# Designing a minibinder against a Gp138 N-terminal domain-containing protein

The target is a phage protein Gp138 N-terminal domain-containing protein from Lactobacillales, and the sequence used here may be a single domain of it.

Target sequence: MFFEEFKRNILQSINTCSLGRIVSINGNKASVQPLFMMKTSDGKLLKQTLINDVPITKHCIDDAIIGATVVYIAAQRSIANLNGSNFIDPAAHTLMSDNDAIILGVL

The site spans the target's N-terminal helix, including Phe3, Phe6, Ile10 and Ile14, and a surface of strands and loops that includes Cys17, Leu19, Val71 and Leu107.

Starting design, a helical minibinder of 84 residues: SNALFTLTLALEAFAKNNPKAMKSFMRYMKRLAKLFDKGEATEEGIAKEARRAAKEITKETGMPEVLEVFPDKKIDRIVKKAFH

The two are predicted to dock like this:
């Protein structure tokens, strides 16, 4: 990997990734417990909600085991629209999930 | 391999939202760039810089989770995987 491309890919990913732990695995998807706490408006720290059905990218599927720490994209828009077509069901009928995430790597 | 990419993103994830820690992360990136420019981006060279970055970010953030996720031995294993 050329370092210039590595640097560019890191900079493009900055502020869009987070860390979590795999709690369960079903096929090529996992449930992920986010590592970082949320801070409420009154200053209390709470665990973030478990993220279900998180796709595991092909290159890390063999390393993805329960208890592993992972880097995931914390996407805010539907990942379902990435499945190879621009003609996925119109947005009015597509459920948007704040749990749209993808596991990019296993530590 | 994606191991170095994953390690670097994880360090950034700990450093975000803390300006001092973010400076340490950017310094890590600059030091990596120098290693690659000099042809010194060896397994040992990169592991040393990653261990340094984890310690700096832990100190600046006050987050013990950084060293719990990245003790020196774990960083060494991740970097070794990147070279194999």
């Amino acid at each position: 990997m050329f370092f210039e491309e590595f640097k560019r890919n890191i900079l493009q990913s900055i502020n869009t990734c987070s860390l979590g732990r795999i709690v369960s695995i079903n096929g090529n998807k996992a449930s992920v417990q986010p590592l970082f706490m949320m801070k409420t408006s009154d200053g209390k720290l709470l665990k973030q909600t478990l993220i279900n059905d998180v796709p595991i990218t092909k290159h890390c599927i063999d390393d993805a085991i329960i208890g592993a720490t992972v880097v995931y994209i914390a996407a805010q828009r539907s990942i379902a629209n990435l499945n190879g077509s621009n003609f996925i069901d119109p947005a009015a009928h597509t459920l948007m999930s704040d749990n749209d995430a993808i596991i990019l790597g296993v530590l | 391999s994606n191991a170095l990419f994953t390690l670097t993103l994880a360090l950034e994830a700990f450093a975000k939202n803390n300006p001092k820690a973010m400076k340490s992360f950017m310094r890590y990136m600059k030091r990596l760039a120098k290693l690659f420019d000099k042809g010194e981006a060896t397994e040992e060279g990169i592991a040393k810089e990653a261990r340094r970055a984890a310690k700096e970010i832990t100190k600046e953030t006050g987050m013990p989770e950084v060293l719990e996720v990245f003790p020196d031995k774990k960083i060494d294993r991740i970097v070794k995987k990147a070279f194999h």

All structures and effects on binding described here are computational predictions, not measurements. Each candidate makes one substitution in the best design so far and is compared with that design.

## The binder's first and second helices

Would Leu7Phe hurt the binder's grip on the target?

Result: Yes, it is predicted to weaken binding. The substitution puts an aromatic ring in helix 1. Neither this candidate nor the starting design can be placed reliably on the target, so contacts cannot explain the loss. Leu7 stays.

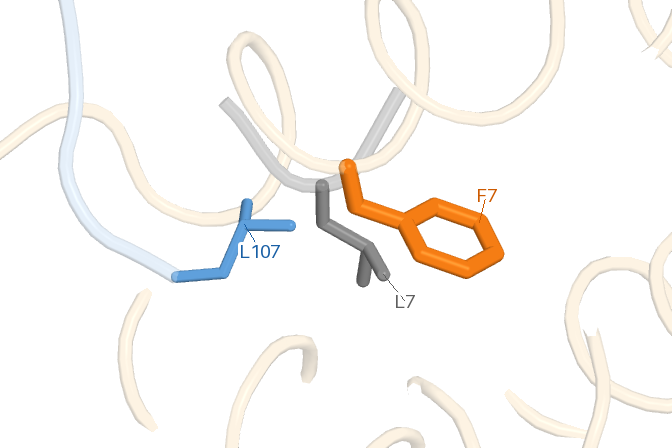
Leu7Phe is shown with target Leu107, with the old side chain in gray, the new one in orange and the target residue in blue. Throughout, dashed lines are the polar contacts of just the one model drawn; a bond that most other predictions lack is treated as absent in the text.

In which direction does Glu12Pro move binding?

Result: Downward, as predicted binding deteriorates. The binding geometry is uncertain, but proline lacks a backbone amide hydrogen and may disrupt helix 1. Glu12 stays.

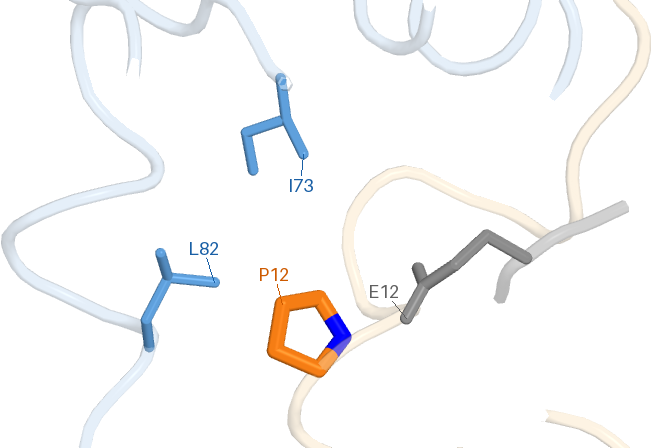
Glu12Pro is shown with target Ile73 and Leu82, with the old binder laid onto the new pose.

Would Thr8Ile make the binder hold the target any differently?

Result: Yes, it is expected to bind more weakly. A small hydroxyl-bearing side chain in helix 1 becomes larger and nonpolar, but there is no trustworthy model of the complex to show why that costs binding. Thr8 is retained.

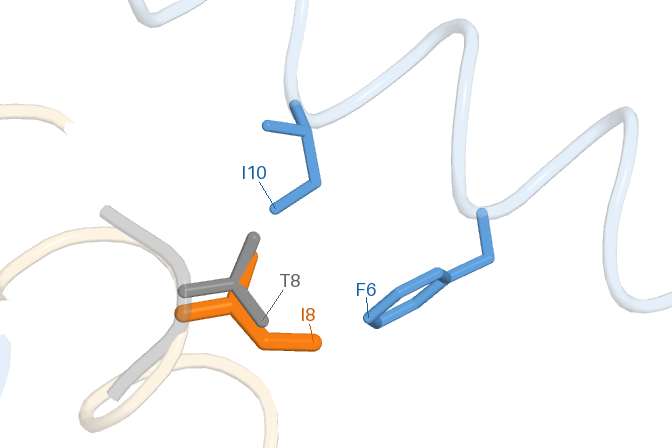
Thr8Ile is shown with target Phe6 and Ile10.

What happens to binding with Leu4Trp?

Result: Predicted binding decreases. Tryptophan's bulk may be hard to accommodate near the start of helix 1, although the binder's placement is too uncertain to tell. Leu4 stays.

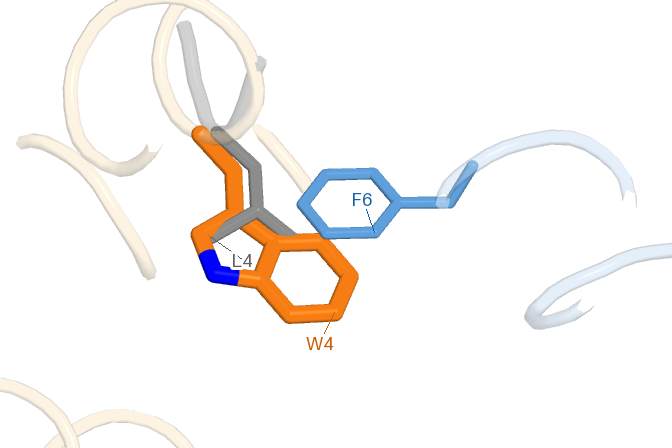
Leu4Trp is shown with target Phe6.

Would Ala33Tyr hurt how the binder sticks to the target?

Result: Yes, it is predicted to hurt. A methyl group in helix 2 gives way to a large phenolic side chain, with no dependable contacts for either. The substitution is dropped.

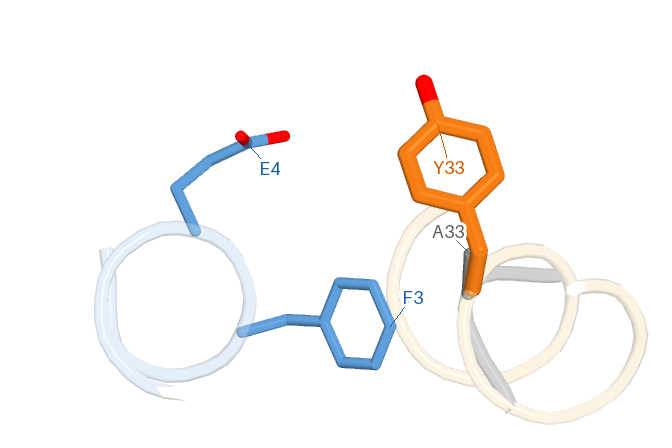
Ala33Tyr is shown with target Phe3 and Glu4.

Would Phe5Tyr loosen the binder's grip?

Result: Yes, modelled binding weakens. The substitution only adds a hydroxyl to a ring in helix 1, and where that ring meets the target is unresolved. Phe5 stays.

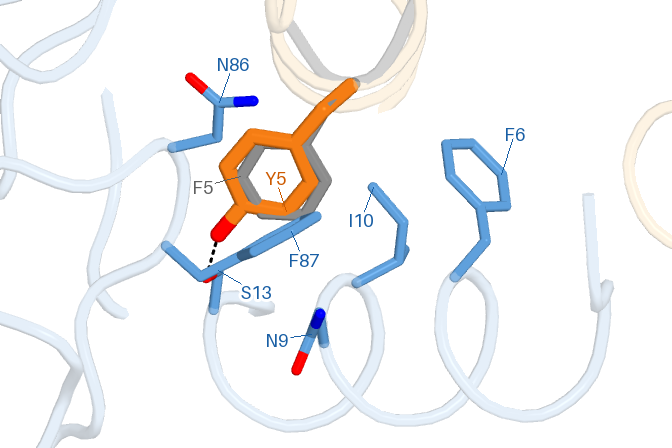
Phe5Tyr is shown with target Phe6, Asn9, Ile10, Ser13, Asn86 and Phe87.

Which way does binding shift with Met22Val?

Result: Neither way, as predicted binding is about the same. This helix 2 side chain becomes shorter and branched while staying hydrophobic, and the binder still has no well-defined position on the target. Met22 is retained.

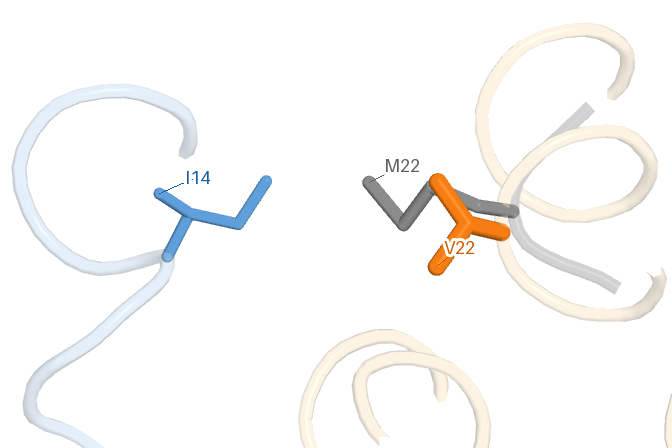
Met22Val is shown with target Ile14.

Would the Ala33Val candidate bind any differently from the best design so far?

Result: Yes, more weakly, according to the prediction. Valine suits a helix less well than alanine, which may matter in helix 2, but no reliable contacts are available to interpret. The starting design remains the best so far.

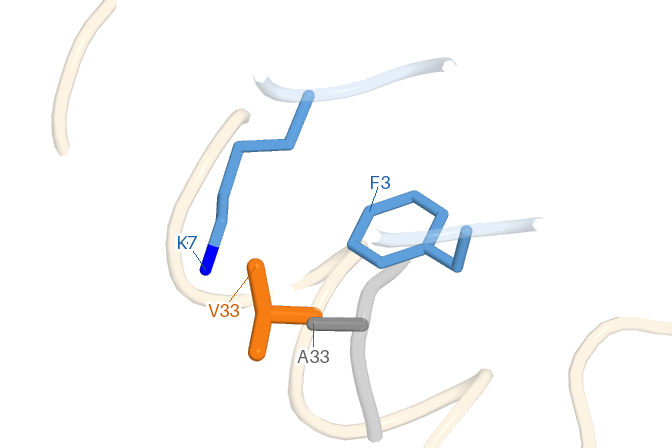
Ala33Val is shown with target Phe3 and Lys7.

What does introducing Ala33Glu do to binding?

Result: Predicted binding increases greatly. The binder now takes a well-defined position, with its Glu33 resting against target Phe3. Glutamate's methylene groups can lie on an aromatic ring while its charged tip stays in water. That charge may also complement target Lys7, a helical turn from Phe3, although no salt bridge is modelled. Alanine, valine and tyrosine all lack this pairing of flexible reach and negative charge. Ala33Glu is carried forward.

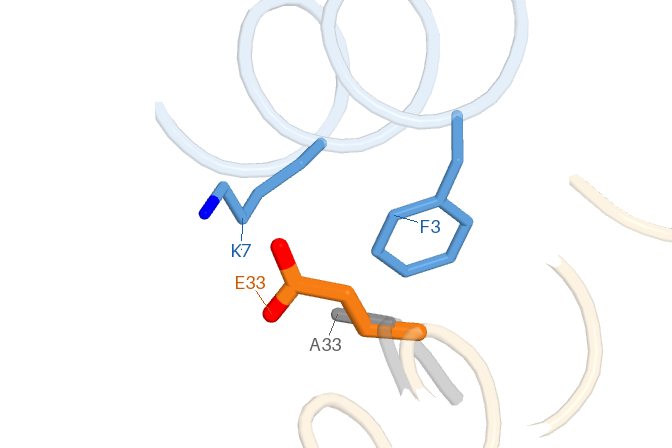
Ala33Glu is shown with target Phe3 and Lys7.

## Where binder helix 1 meets the target's helix and strands

Would Phe5Asn hurt how the binder sticks?

Result: No, it is predicted to help. Binder Phe5 lies against target Phe6, Asn9 and Ile10, whereas Asn5 touches only Phe6. Elsewhere, binder Lys16 moves its hydrogen bond from the backbone of target Ile14 to that of Cys17. Binder Leu32 gains contact with target Phe6, and binder Val69 loses contact with target Thr69.

Since tyrosine also fares poorly here, albeit in the starting design, one inference is that a ring crowds the target helix and a smaller side chain lets the binder settle. Phe5Asn is carried forward.

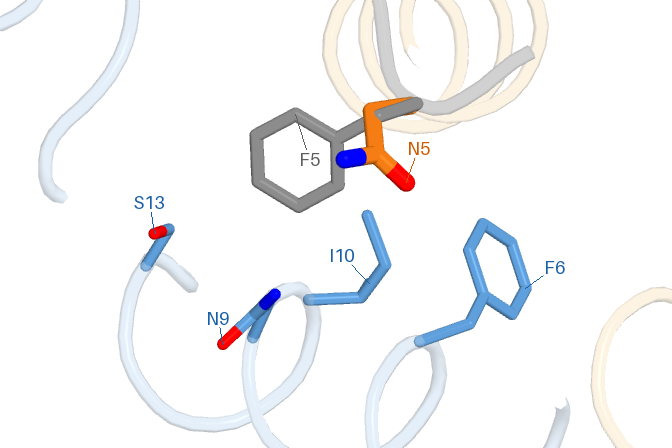
Phe5Asn is shown with target Phe6, Asn9, Ile10 and Ser13.

Would Thr6Asn weaken the binder's grip?

Result: Yes, predicted binding is far weaker. Binder Thr6 sits against target Val71, Gly105 and Leu107, while Asn6 only grazes these residues and their neighbors Leu104 and Val106. A polar amide probably fits this nonpolar patch less well than threonine's branched, methyl-bearing side chain. Thr6 stays.

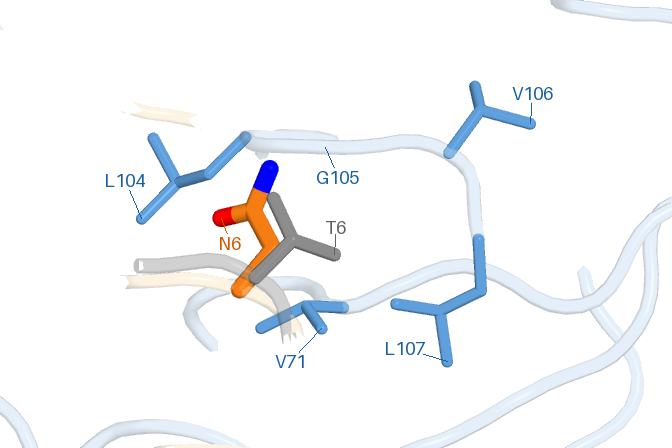
Thr6Asn is shown with target Val71, Leu104, Gly105, Val106 and Leu107.

In which direction does Glu12Leu take binding?

Result: Upward, as computed binding improves. Binder Glu12 touches target Ile14 and hydrogen-bonds to the backbone of Asn15. Leu12 gives up that bond and nestles among target Ile10, Ile14 and Cys17. Binder Ala13 also gains contact with Cys17, and binder Lys16 leans on Ile14 and regains the hydrogen bond to its backbone. Binder Leu32 parts from target Phe6.

Covering this hydrophobic patch appears to be worth more than glutamate's hydrogen bond. Leucine also favors a helix, unlike the proline tried earlier. Glu12Leu is carried forward.

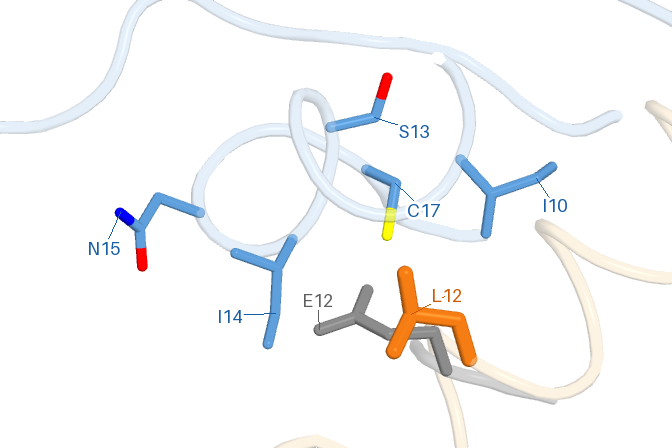
Glu12Leu is shown with target Ile10, Ser13, Ile14, Asn15 and Cys17.

## Around target Leu107 and Phe3

Would Ile78Leu leave the binder binding any differently?

Result: No, essentially no difference is predicted. Either side chain reaches from binder helix 5 to target Leu107, which suggests that the exact branching matters little. Binder Thr6 loses contact with target Val71 at no evident cost. Ile78 is retained.

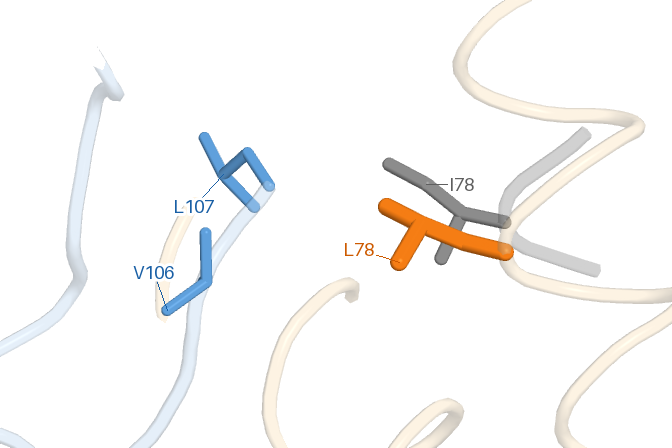
Ile78Leu is shown with target Val106 and Leu107.

What happens to binding with Thr6Ile?

Result: Predicted binding stays about level. Binder Ile6 keeps threonine's contacts with target Val71 and Gly105 and trades Leu107 for Leu104. Both side chains branch at the beta carbon and asparagine does not, so shape and nonpolar surface seem to matter more here than the hydroxyl. Thr6 stays.

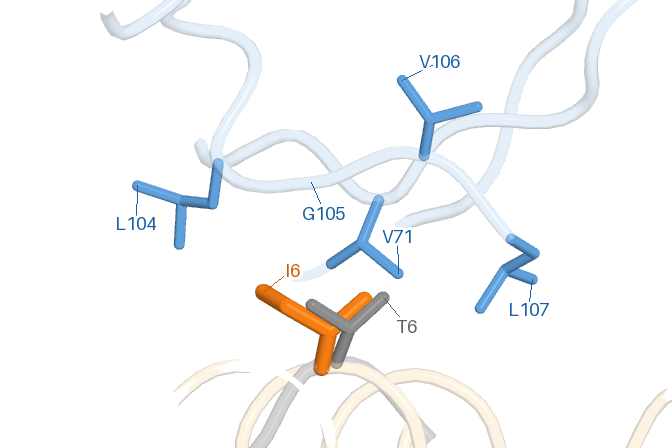
Thr6Ile is shown with target Val71, Leu104, Gly105, Val106 and Leu107.

Would Glu33Ala hurt how the binder sticks?

Result: Yes, it is predicted to hurt badly. Binder Ala33 still touches target Phe3, while binder Ala13 loses contact with target Cys17. These contacts hardly explain so large a drop, but the reversal suggests that glutamate's length or charge still matters after the helix 1 substitutions. Glu33 stays.

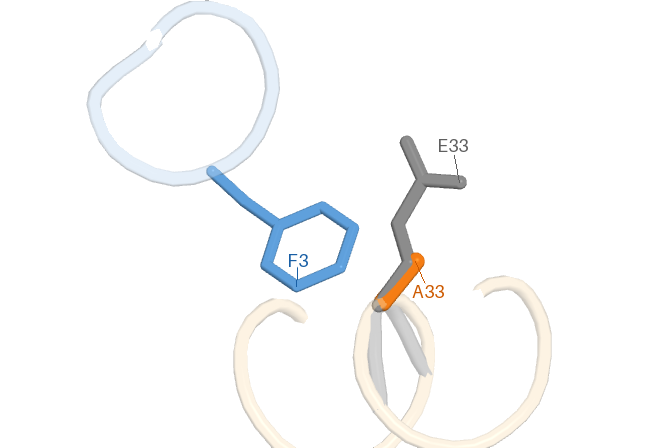
Glu33Ala is shown with target Phe3.

Would Phe70Leu hurt the binder's grip?

Result: No, it is expected to improve it. This binder loop residue rests on target Leu107 both before and after, so the contacts do not explain the gain. The smaller leucine may simply fit more comfortably than a rigid ring. Phe70Leu is carried forward.

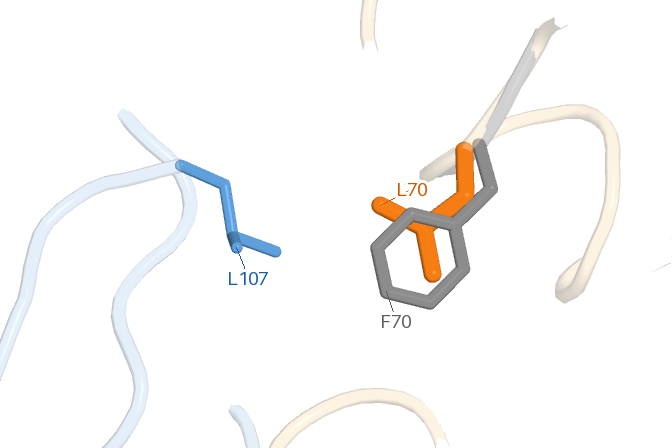
Phe70Leu is shown with target Leu107.

## The whole interface

The best design overall is Phe5Asn+Glu12Leu+Ala33Glu+Phe70Leu. It is predicted to bind far better than the starting design, and its interface is modelled with confidence.

Final sequence: SNALNTLTLALLAFAKNNPKAMKSFMRYMKRLEKLFDKGEATEEGIAKEARRAAKEITKETGMPEVLEVLPDKKIDRIVKKAFH

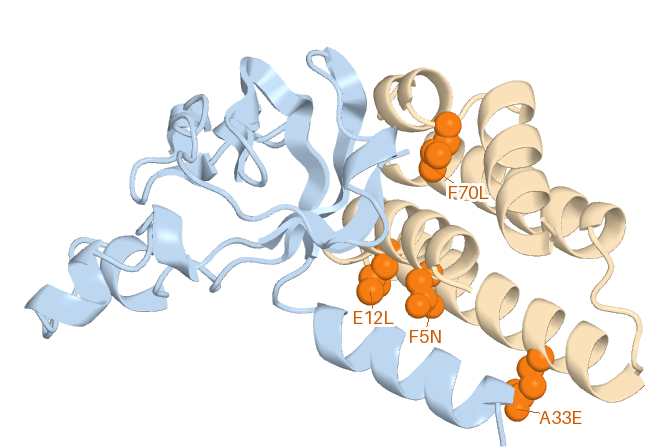
The final complex is shown with the target in pale blue, the binder in pale orange and the side chains that differ from the start as orange spheres.

The predictions favor a broad, mostly hydrophobic binder face. Binder Leu4, Thr8, Leu9 and Leu12 in helix 1, with Met22, Phe25, Met26, Met29, Leu32 and Phe36 in helix 2, cover the target's N-terminal helix. Binder Ala13 and Phe14 meet the target's Leu19 and Phe36, while binder Thr6, Ala10, Leu70 and Ile78 gather around target Leu107.

Lysines supply the polar links. Binder Lys16 hydrogen-bonds to the target backbone at Ile14 and Cys17, binder Lys74 does so at Leu107, and binder Lys81 forms a salt bridge with target Asp63. No candidate tests these lysines directly.

Among the binder positions tested, the predictions most strongly favor glutamate at 33, beside target Phe3, and a beta-branched threonine or isoleucine at 6. They also favor leucine at 12 and 70 and a compact asparagine at 5, and they accept either isoleucine or leucine at 78. They argue against asparagine at 6, aromatic rings at 5, and alanine at 33. With less structural support, they also disfavor valine or tyrosine at 33, proline at 12, and the bulkier side chains tried at 4, 7 and 8.